# An antibody Fv on the loops of a CHCC-type zinc finger

The surface this antibody covers is mostly loop, bordered by a short strand and a turn of helix. It offers prolines, aromatic rings, a few charges and exposed backbone, and it belongs to a zinc finger CHCC-type domain-containing protein from Pseudomonadota.

Target sequence, possibly a single domain of the protein: MISDKKAKHETVQLDGDQLPAFCPNPAMPVWNTHPKVYLDVTKTGKATCPYCGTVYTLKPGAKVHSH

Starting Fv: VH: EVQLQESGPGLVKPSETLSLTCTVSGFSLSNSPISWVRQPPGKGLEWLGVMKVGGGAYYNSVFKSRLTISKDNSKNQVSLKLSSVTAADTAVYYCARLRIYTTLIDYWGQGTLVTVSS VL: DIVLTQSPDSLAVSLGERATINCRASESLLVLGTNLLHWFQQKPGQPPKLLIYRASTRASGIPDRFSGSGSRTDFTLTISSLQAEDVAVYYCHQDREEPYTFGGGTKVEIK

The two are predicted to dock like this:
């Protein structure tokens, strides 16, 4: 079995319970040194980090917790 | 069942290095970041740092010069080393699991008391 | 650093009565409609346990007598009918901004 080591953290799929999305997240390599930024995935279901290009998506049908 | 267990020497001499191990079960370190938090006796909680899923650590700047966090996925272990300890480092030390992609602590270990005694 | 100030430091409440614990943050914890403020319960001799997250969501297995409310900088943990097993120190915690910080704790006892 070959691990897909080429997968960058370009796409992070989130449940509503994992919001708000932010980058860099704790699953990312430590070399990602850009400033922390929160990303709104609820408007279109998708947001892209302006620093590293990592794409965050909201799972289809995910329930969003808000105030 | 998610479990985290801290282990290591309960007594450390001043100026030496405190070394602890967190052994996990019921989940994979490849899916969950691990944080270290300490609690001096009779006092509140202090965040020390986090071991990220992909390796590498982020440290509270107060401790950064003295603190090393590392992991061994094959042993299901995360390690903490704090150098040059003083009596102020006496505390119960906890490891804790973060939900993936978040900084939310959802499970804590039992804690281990480390006493720094001259 | 975001400072969390809890009040009161300690509180004694009769069994079955309401306990109210406050946490005030030095900066807003509201991010994209979500408050990054959490509550932990630490019973004597035990590690902390997640009680409420994101200000108002009960963690799995937490009885419905525990509720959280508030937004931005002012948050409240309420125990609607105190039980003997609720004797603990309660901590608020923020993870909006590093270093992640805890409140000083509120000790709840039976009157």
């Amino acid at each position: 079995m070959i691990s897909d080591k080429k997968a960058k953290h370009e796409t992070v799929q989130l449940d509503g319970d994992q919001l708000p999305a932010f980058c860099p997240n704790p699953a990312m390599p430590v070399w990602n040194t850009h400033p922390k930024v929160y990303l709104d995935v609820t408007k279109t279901g998708k947001a892209t980090c302006p620093y590293c290009g990592t794409v965050y998506t909201l799972k289809p049908g995910a329930k969003v917790h808000s105030h | 069942e998610v479990q985290l267990q801290e282990s290591g020497p309960g007594l450390v001499k001043p100026s030496e290095t405190l070394s602890l191990t967190c052994t996990v079960s019921g989940f994979s370190l490849s899916n969950s970041p691990i944080s270290w938090v300490r609690q001096p006796p009779g006092k509140g909680l202090e965040w020390l740092g986090v071991m990220k899923v992909g390796g590498g650590a982020y440290y509270n700047s107060v401790f950064k010069s003295r603190l090393t966090i590392s992991k061994d996925n094959s042993k299901n272990q995360v390690s903490l080393k704090l150098s040059s300890v003083t009596a102020a480092d006496t505390a119960v030390y906890y490891c804790a699991r973060l939900r993936i992609y978040t900084t939310l602590i959802d499970y804590w270990g039992q804690g281990t008391l480390v006493t720094v005694s001259s | 650093d975001i400072v969390l100030t809890q009040s009161p430091d300690s509180l004694a409440v009769s069994l079955g009565e309401r306990a109210t614990i406050n946490c005030r943050a030095s900066e807003s914890l509201l991010v994209l409609g979500t408050n990054l403020l959490h509550w932990f319960q630490q019973k004597p001799g035990q590690p902390p346990k997640l009680l409420i997250y994101r200000a108002s969501t009960r963690a799995s297995g937490i009885p419905d007598r525990f509720s959280g409310s508030g937004s931005r900088t002012d948050f409240t943990l309420t125990i609607s009918s105190l039980q003997a097993e609720d004797v603990a120190v309660y901590y608020c915690h923020q993870d909006r901004e590093e270093p992640y910080t805890f409140g000083g704790g509120t000790k709840v006892e039976i009157k």

Nothing here has been measured: the structures and all effects on binding are a model's predictions. Residues are numbered sequentially along each chain, not by an antibody scheme. Each round edits the incumbent, the best design so far.

At the outset, the heavy chain meets target P26 and A27 and reaches across to V12, L14 and Q18. The light chain covers target P20 and Y38, with polar contacts around D17.

## The light chain at target P20 and Y38

Round 1 changes V to L at light-chain position 31, where the CDR-L1 valine rests on target P20 and Y38. With the incumbent as the baseline, the edit lowers predicted affinity and is dropped. The model gives no reliable placement for this variant, so contacts cannot explain the loss.

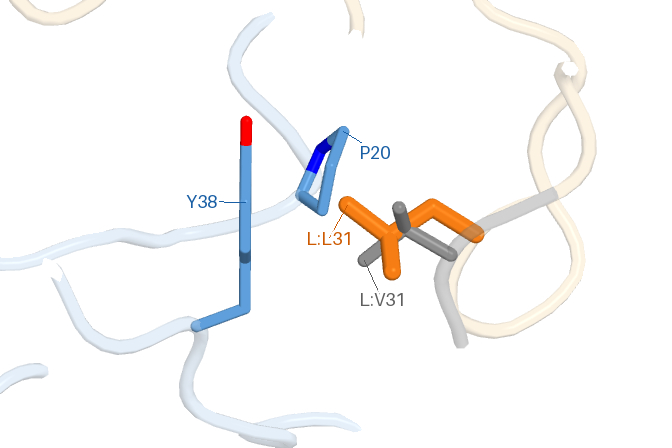
V to L at light-chain position 31, with the old side chain in gray, the new one in orange, and target P20 and Y38 in blue. Here and below, any dashes link polar atoms that lie close in one sampled model; the description keeps to bonds found in a majority of the models.

Round 2 makes three light-chain edits: V to A at position 31, G to S at 33 and R to K at 96. V31 touches target P20 and Y38, while the backbone of G33 hydrogen-bonds to target H67, and that of R96 to target K36 and Y38. With these edits in place, predicted binding is about the same, and the incumbent stays. The alanine reaches only Y38, the serine has no lasting contact, and the lysine keeps the backbone bonds.

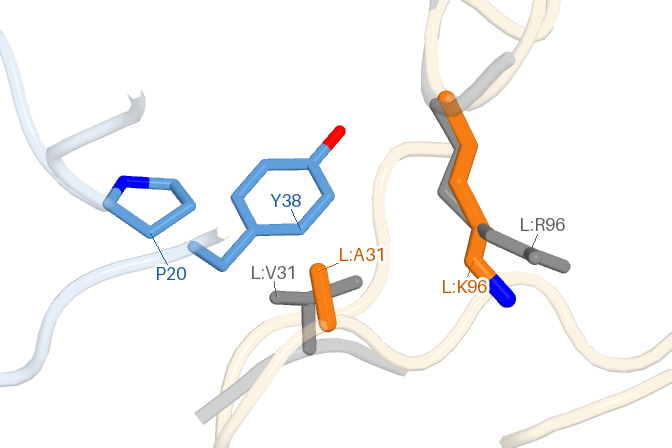
Light-chain R to K at position 96 and V to A at 31, beside target P20 and Y38.

## CDR-H2 and the light chain's polar contacts

Round 3 changes K to S at heavy-chain position 52 and Y to L at 58. The lysine lies against target P26, and the tyrosine has no consistent partner. The predicted effect on affinity is beneficial, and both edits are carried forward. S52 keeps P26, adds target W31 and hydrogen-bonds to the backbone of target M28, while L58 also meets W31. A small hydroxyl side chain probably lets the loops approach as leucine covers the indole, though neither edit is tested alone.

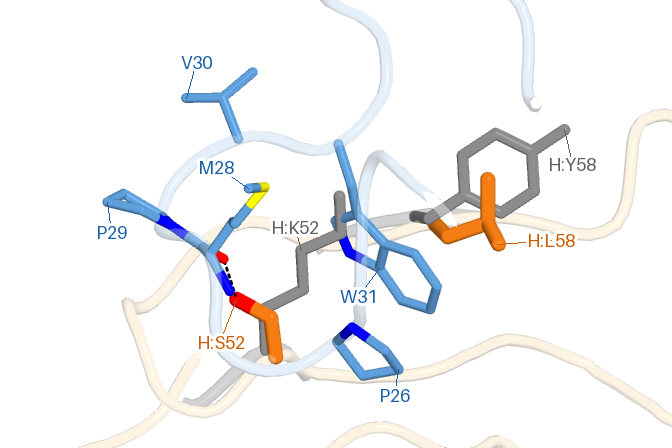
Heavy-chain K to S at position 52 and Y to L at 58, with target P26, M28 and W31.

Round 4 changes V to F at heavy-chain position 53 and Y to H at light-chain position 53. The valine touches target A27 and bonds backbone to backbone with P26; the tyrosine leans on target D17 and hydrogen-bonds to it. The pair is expected to leave affinity about intact and is not kept. Phenylalanine adds packing against P26, and heavy-chain S52 gains a bond to that proline's backbone. However, D17 loses its contact with light-chain position 53 and its salt bridges to heavy-chain R99 and light-chain R54. Gains and losses may cancel.

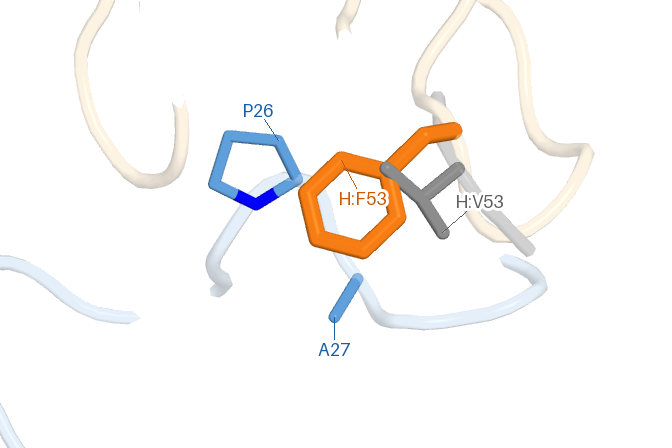
V to F at heavy-chain position 53, beside target P26 and A27.

Round 5 isolates R to K at light-chain position 96, whose backbone bonds to target K36 and Y38. In the model, this keeps affinity essentially unchanged, so arginine stays. Lysine makes the same bonds, as is reasonable for contacts that use the main chain.

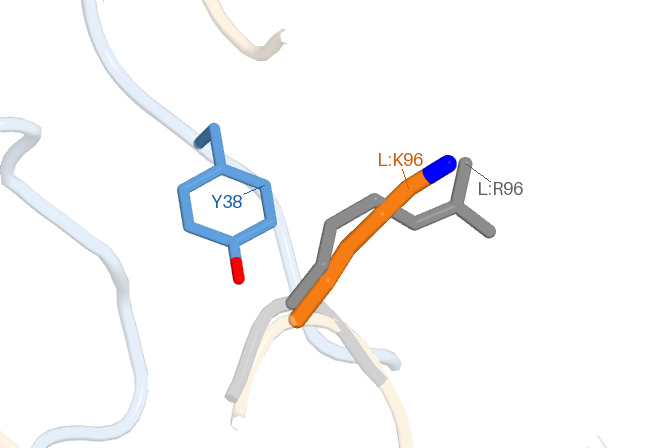
R to K at light-chain position 96, beside target Y38.

Round 6 changes G to D at light-chain position 33, where the glycine backbone bonds to target H67. In this binder, the edit does not appreciably alter predicted binding, and glycine remains. Aspartate finds no stable partner, which suggests that the bond to the target's last residue is worth little.

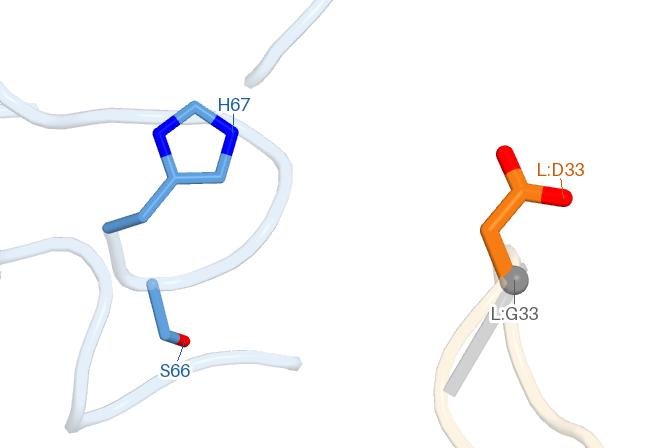
G to D at light-chain position 33, near target S66 and H67.

Round 7 changes V to A at heavy-chain position 53, where valine touches target A27 and shares a backbone bond with P26. Relative to the incumbent, the edit raises predicted affinity and is adopted. Alanine keeps the bond and gives up the A27 contact. The backbone seems to matter most here, and a methyl group may let it settle more easily, although the contacts show no clear source for the gain.

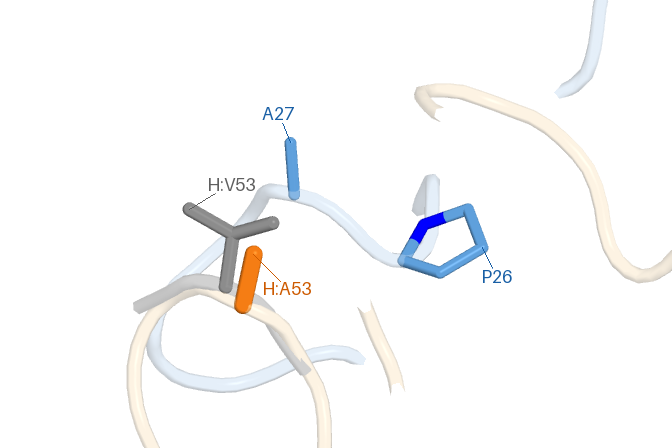
V to A at heavy-chain position 53, beside target P26 and A27.

## The target's P26 to W31 loop and its surroundings

Round 8 combines heavy-chain S to T at position 52 and L to A at 58 with light-chain L to Y at 36. S52 contacts target P26, M28 and W31, L58 touches W31, and L36 covers target P20 and Y38. With these edits in place, predicted binding is far weaker than for the incumbent, which stays. The new residues keep the same partners, but heavy-chain G56 loses its bond to W31 and light-chain V31 leaves P20. Altered bulk may displace these neighbours; no single edit can be blamed.

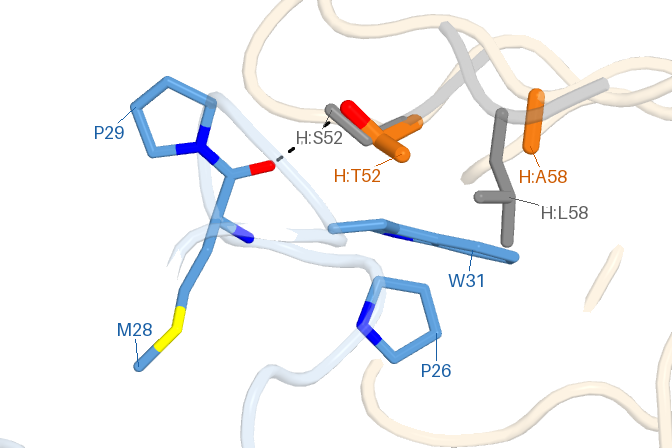
Heavy-chain S to T at position 52 and L to A at 58, with target P26, M28 and W31.

Round 9 changes P to W at heavy-chain position 33 and R to L at 99. The proline sits against target P26, and the arginine forms a salt bridge with target D17. The computed effect on affinity is strongly detrimental, and the pair is discarded. Tryptophan engages target N25 and P26, but leucine cannot replace the salt bridge, and heavy-chain S52 and G54 lose their bonds to target M28 and A27. The large ring may wedge CDR-H2 away, though its share of the loss is unknown.

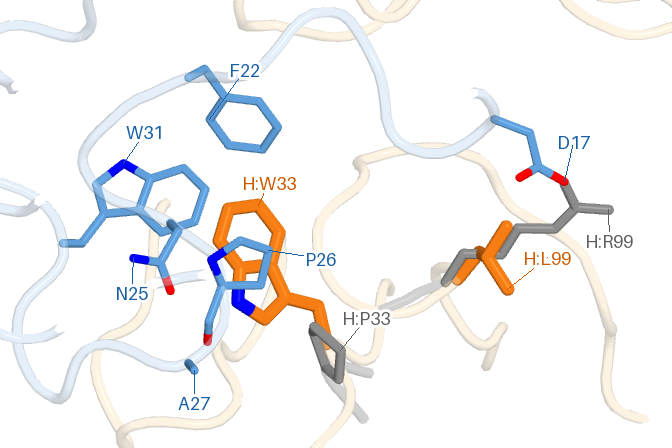
Heavy-chain P to W at position 33 and R to L at 99, with target D17, N25 and P26.

Round 10 changes S to R at heavy-chain position 52 and T to E at 103. Both old residues touch target W31, and the serine also contacts P26 and M28. The edits are expected to lower affinity and are dropped. Arginine contacts target P26, V30 and the P29 backbone, while glutamate lies against target F22 and P26. Neither holds W31, and heavy-chain G56 loses its bonds to P29 and W31, suggesting a less favorable seating of the loop.

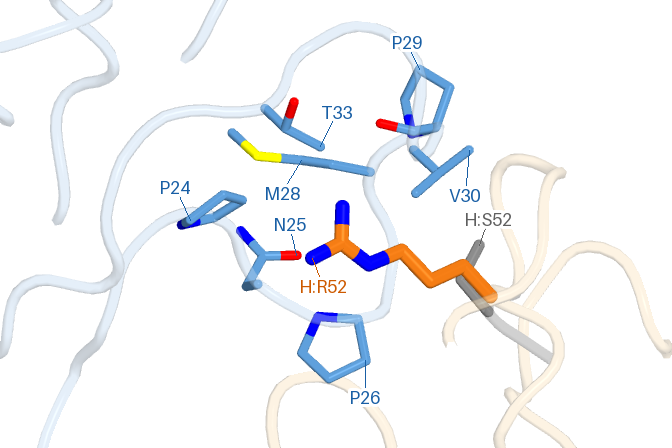
S to R at heavy-chain position 52, with target P26, M28, P29 and V30.

Round 11 combines heavy-chain A to L at position 53 and G to R at 55 with light-chain L to R at 32. A53 bonds to the target P26 backbone, G55 grazes target M28 and P29, and L32 spans target Y38, L39 and D40. What this does in the model is lower affinity sharply, so the incumbent stands. L53 adds contact with target A27 and R55 a backbone bond to P29, but R32 leaves Y38, and heavy-chain G54 and G56 lose bonds to target A27 and W31. Either chain could be responsible.

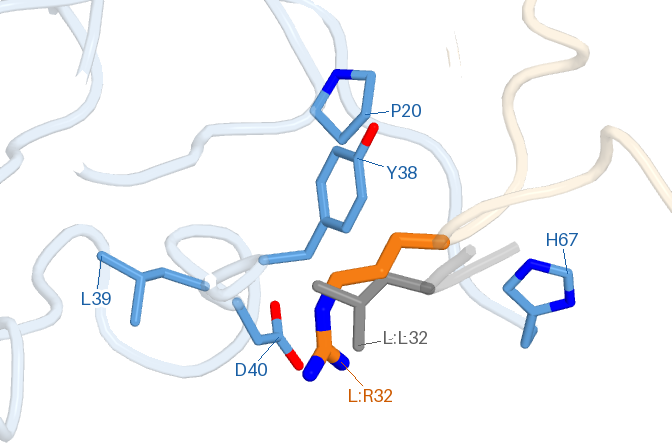
L to R at light-chain position 32, with target Y38, L39 and D40.

Round 12 changes D to K at light-chain position 95, which only brushes target K36 and Y38. In this binder, the edit reduces predicted binding and is not kept. Lysine is just as peripheral, but light-chain Y53 loses target D17 and heavy-chain P33 loses target P26, despite gains that include a salt bridge from light-chain E98 to K36. The charge reversal appears to act indirectly.

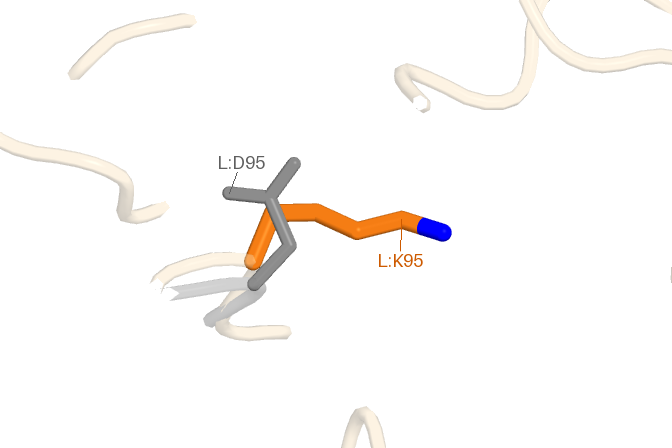
D to K at light-chain position 95, with no target residue near enough to draw.

Round 13 changes S to D at heavy-chain position 52, where serine touches target P26 and W31 and bonds to the M28 backbone. Against the incumbent, the edit lowers predicted affinity, and serine stays. Aspartate retains only P26, and heavy-chain G54 and G56 lose their backbone bonds. A carboxylate cannot donate a hydrogen bond as a hydroxyl does and is costly to bury, which probably unsettles the loop.

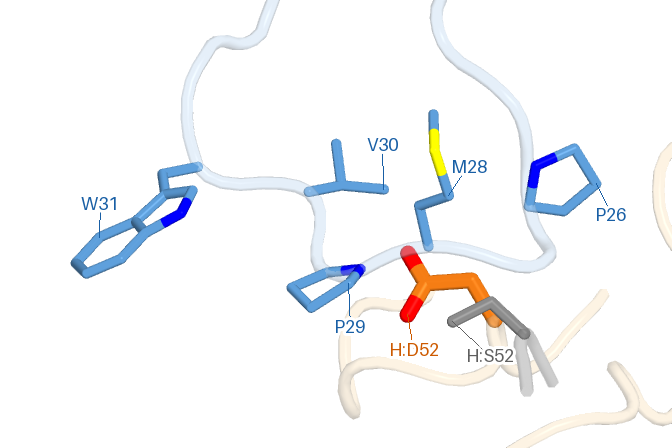
S to D at heavy-chain position 52, with target P26, M28 and W31.

## CDR-H3 and the rim of CDR-L1

Round 14 changes Y to N at heavy-chain position 101 and G to D at light-chain position 33. The tyrosine covers target V12, L14, N25 and A27; the glycine now skims target S66. With both edits in place, modelled binding is about the same, and neither is kept. Asparagine touches L14 and hydrogen-bonds to target Q18, while aspartate grazes target H67. The new bond may offset reduced packing and lost contacts at target D17.

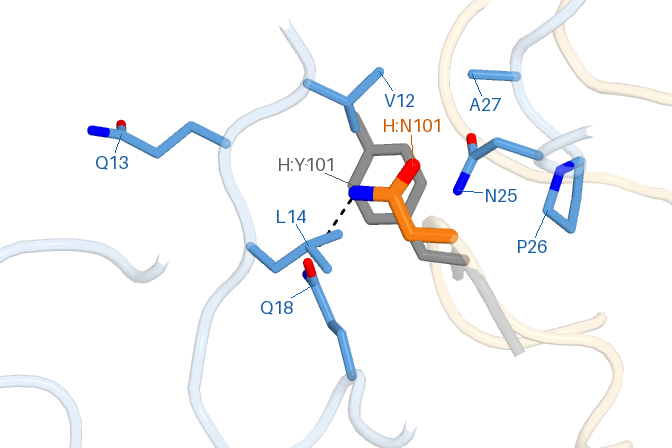
Y to N at heavy-chain position 101, with target V12, L14, Q18 and N25.

Round 15 combines heavy-chain R to K at position 99 and Y to L at 101 with light-chain T to I at 34. R99 pairs with target D17, Y101 covers target V12, L14, N25 and A27, and T34 touches target P20. The predicted effect on affinity is beneficial, and all three edits enter the incumbent. Leucine keeps the tyrosine's partners except A27, and isoleucine adds target L19. Lysine scarcely reaches D17, which light-chain Y53 also releases. Better nonpolar fit plausibly outweighs the polar losses, but the credit belongs to the set.

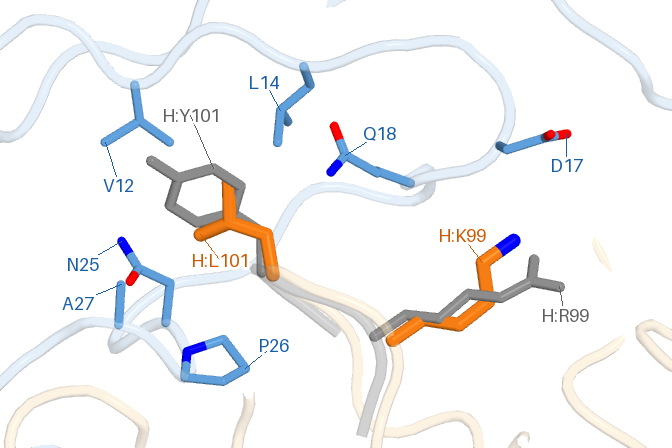
Heavy-chain Y to L at position 101 and R to K at 99, with target V12, L14, D17 and N25.

Round 16 changes V to Y at heavy-chain position 50 and L to N at light-chain position 32. The valine touches target W31, and the leucine lies along target Y38, L39 and D40. The pair is expected to leave affinity much as it is, so the incumbent stays. Tyrosine still meets W31. Asparagine keeps D40 and bonds to the L39 backbone, perhaps compensating for the loss of Y38.

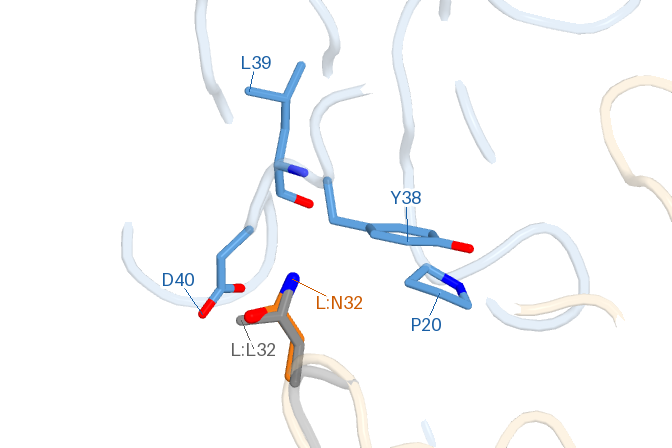
L to N at light-chain position 32, with target Y38, L39 and D40.

## CDR-H2 beside target P29 and W31

Round 17 combines heavy-chain G to L at position 56 and L to W at 58 with light-chain L to V at 36. The G56 backbone bonds to target P29 and W31, L58 touches W31, and L36 covers target P20 and Y38. In the model, these edits lower affinity greatly, and they are discarded. L56 moves to target V30, W58 moves to target P24 and P26, and V36 loses Y38. Heavy-chain V50 and S52 also release W31, so the added bulk probably disrupts the site around that ring.

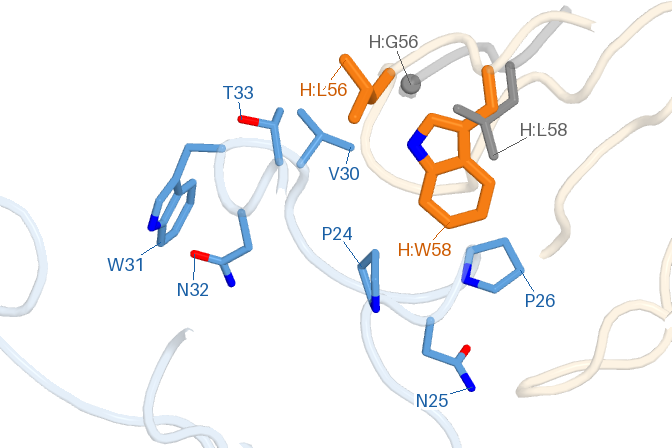
Heavy-chain G to L at position 56 and L to W at 58, with target P24, P26, V30 and W31.

Round 18 changes only G to I at heavy-chain position 56, the glycine bonded to target P29 and W31. In this binder, the edit reduces predicted binding, and glycine stays. Isoleucine loses those bonds and merely skims W31. Heavy-chain S52 loses its bond to target M28, and heavy-chain G54 shifts its own from target A27 to M28. As with leucine, a bulky side chain seems incompatible with the close backbone pairing that glycine allows.

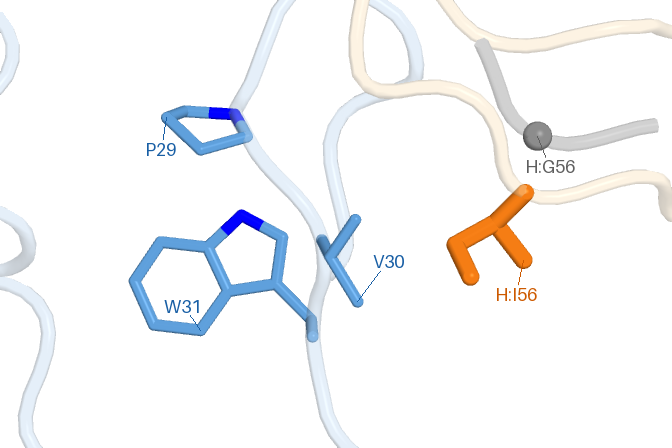
G to I at heavy-chain position 56, with target P29, V30 and W31.

## The interface as a whole

The best design is the incumbent from round 15. It carries heavy-chain S52, A53, L58, K99 and L101, together with light-chain I34. It is predicted to bind far better than the starting Fv, with moderate confidence in the modelled interface.

Final Fv: VH: EVQLQESGPGLVKPSETLSLTCTVSGFSLSNSPISWVRQPPGKGLEWLGVMSAGGGALYNSVFKSRLTISKDNSKNQVSLKLSSVTAADTAVYYCARLKILTTLIDYWGQGTLVTVSS VL: DIVLTQSPDSLAVSLGERATINCRASESLLVLGINLLHWFQQKPGQPPKLLIYRASTRASGIPDRFSGSGSRTDFTLTISSLQAEDVAVYYCHQDREEPYTFGGGTKVEIK

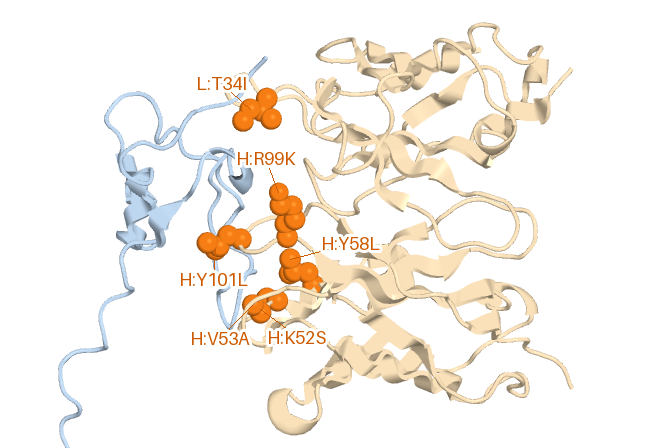
The final complex, with the target in pale blue, the binder in pale orange and the side chains that differ from the start as orange spheres.

The predictions favor a compact CDR-H2 that hydrogen-bonds along the target's P26 to W31 loop. On the heavy chain, this means serine at 52, alanine at 53 and glycine at 56, with G54 adding a backbone bond, P33 against target P26, and V50 and L58 against target W31.

Elsewhere they favor medium-sized nonpolar side chains: heavy-chain L101 on target V12 and L14, and light-chain V31, L32, I34 and L36 over target L19, P20 and Y38. Light-chain R54 bonds to the backbone of target D17 and L19. Light-chain position 96 bonds through its own backbone and accepts arginine or lysine, while light-chain 33 tolerates serine or aspartate.

The single edits to avoid, on these predictions, are aspartate at heavy-chain 52, isoleucine at heavy-chain 56, leucine at light-chain 31 and lysine at light-chain 95. The largest predicted losses come from combined edits, each set adding bulk in or beside CDR-H2 and breaking some of its hydrogen bonds to the target.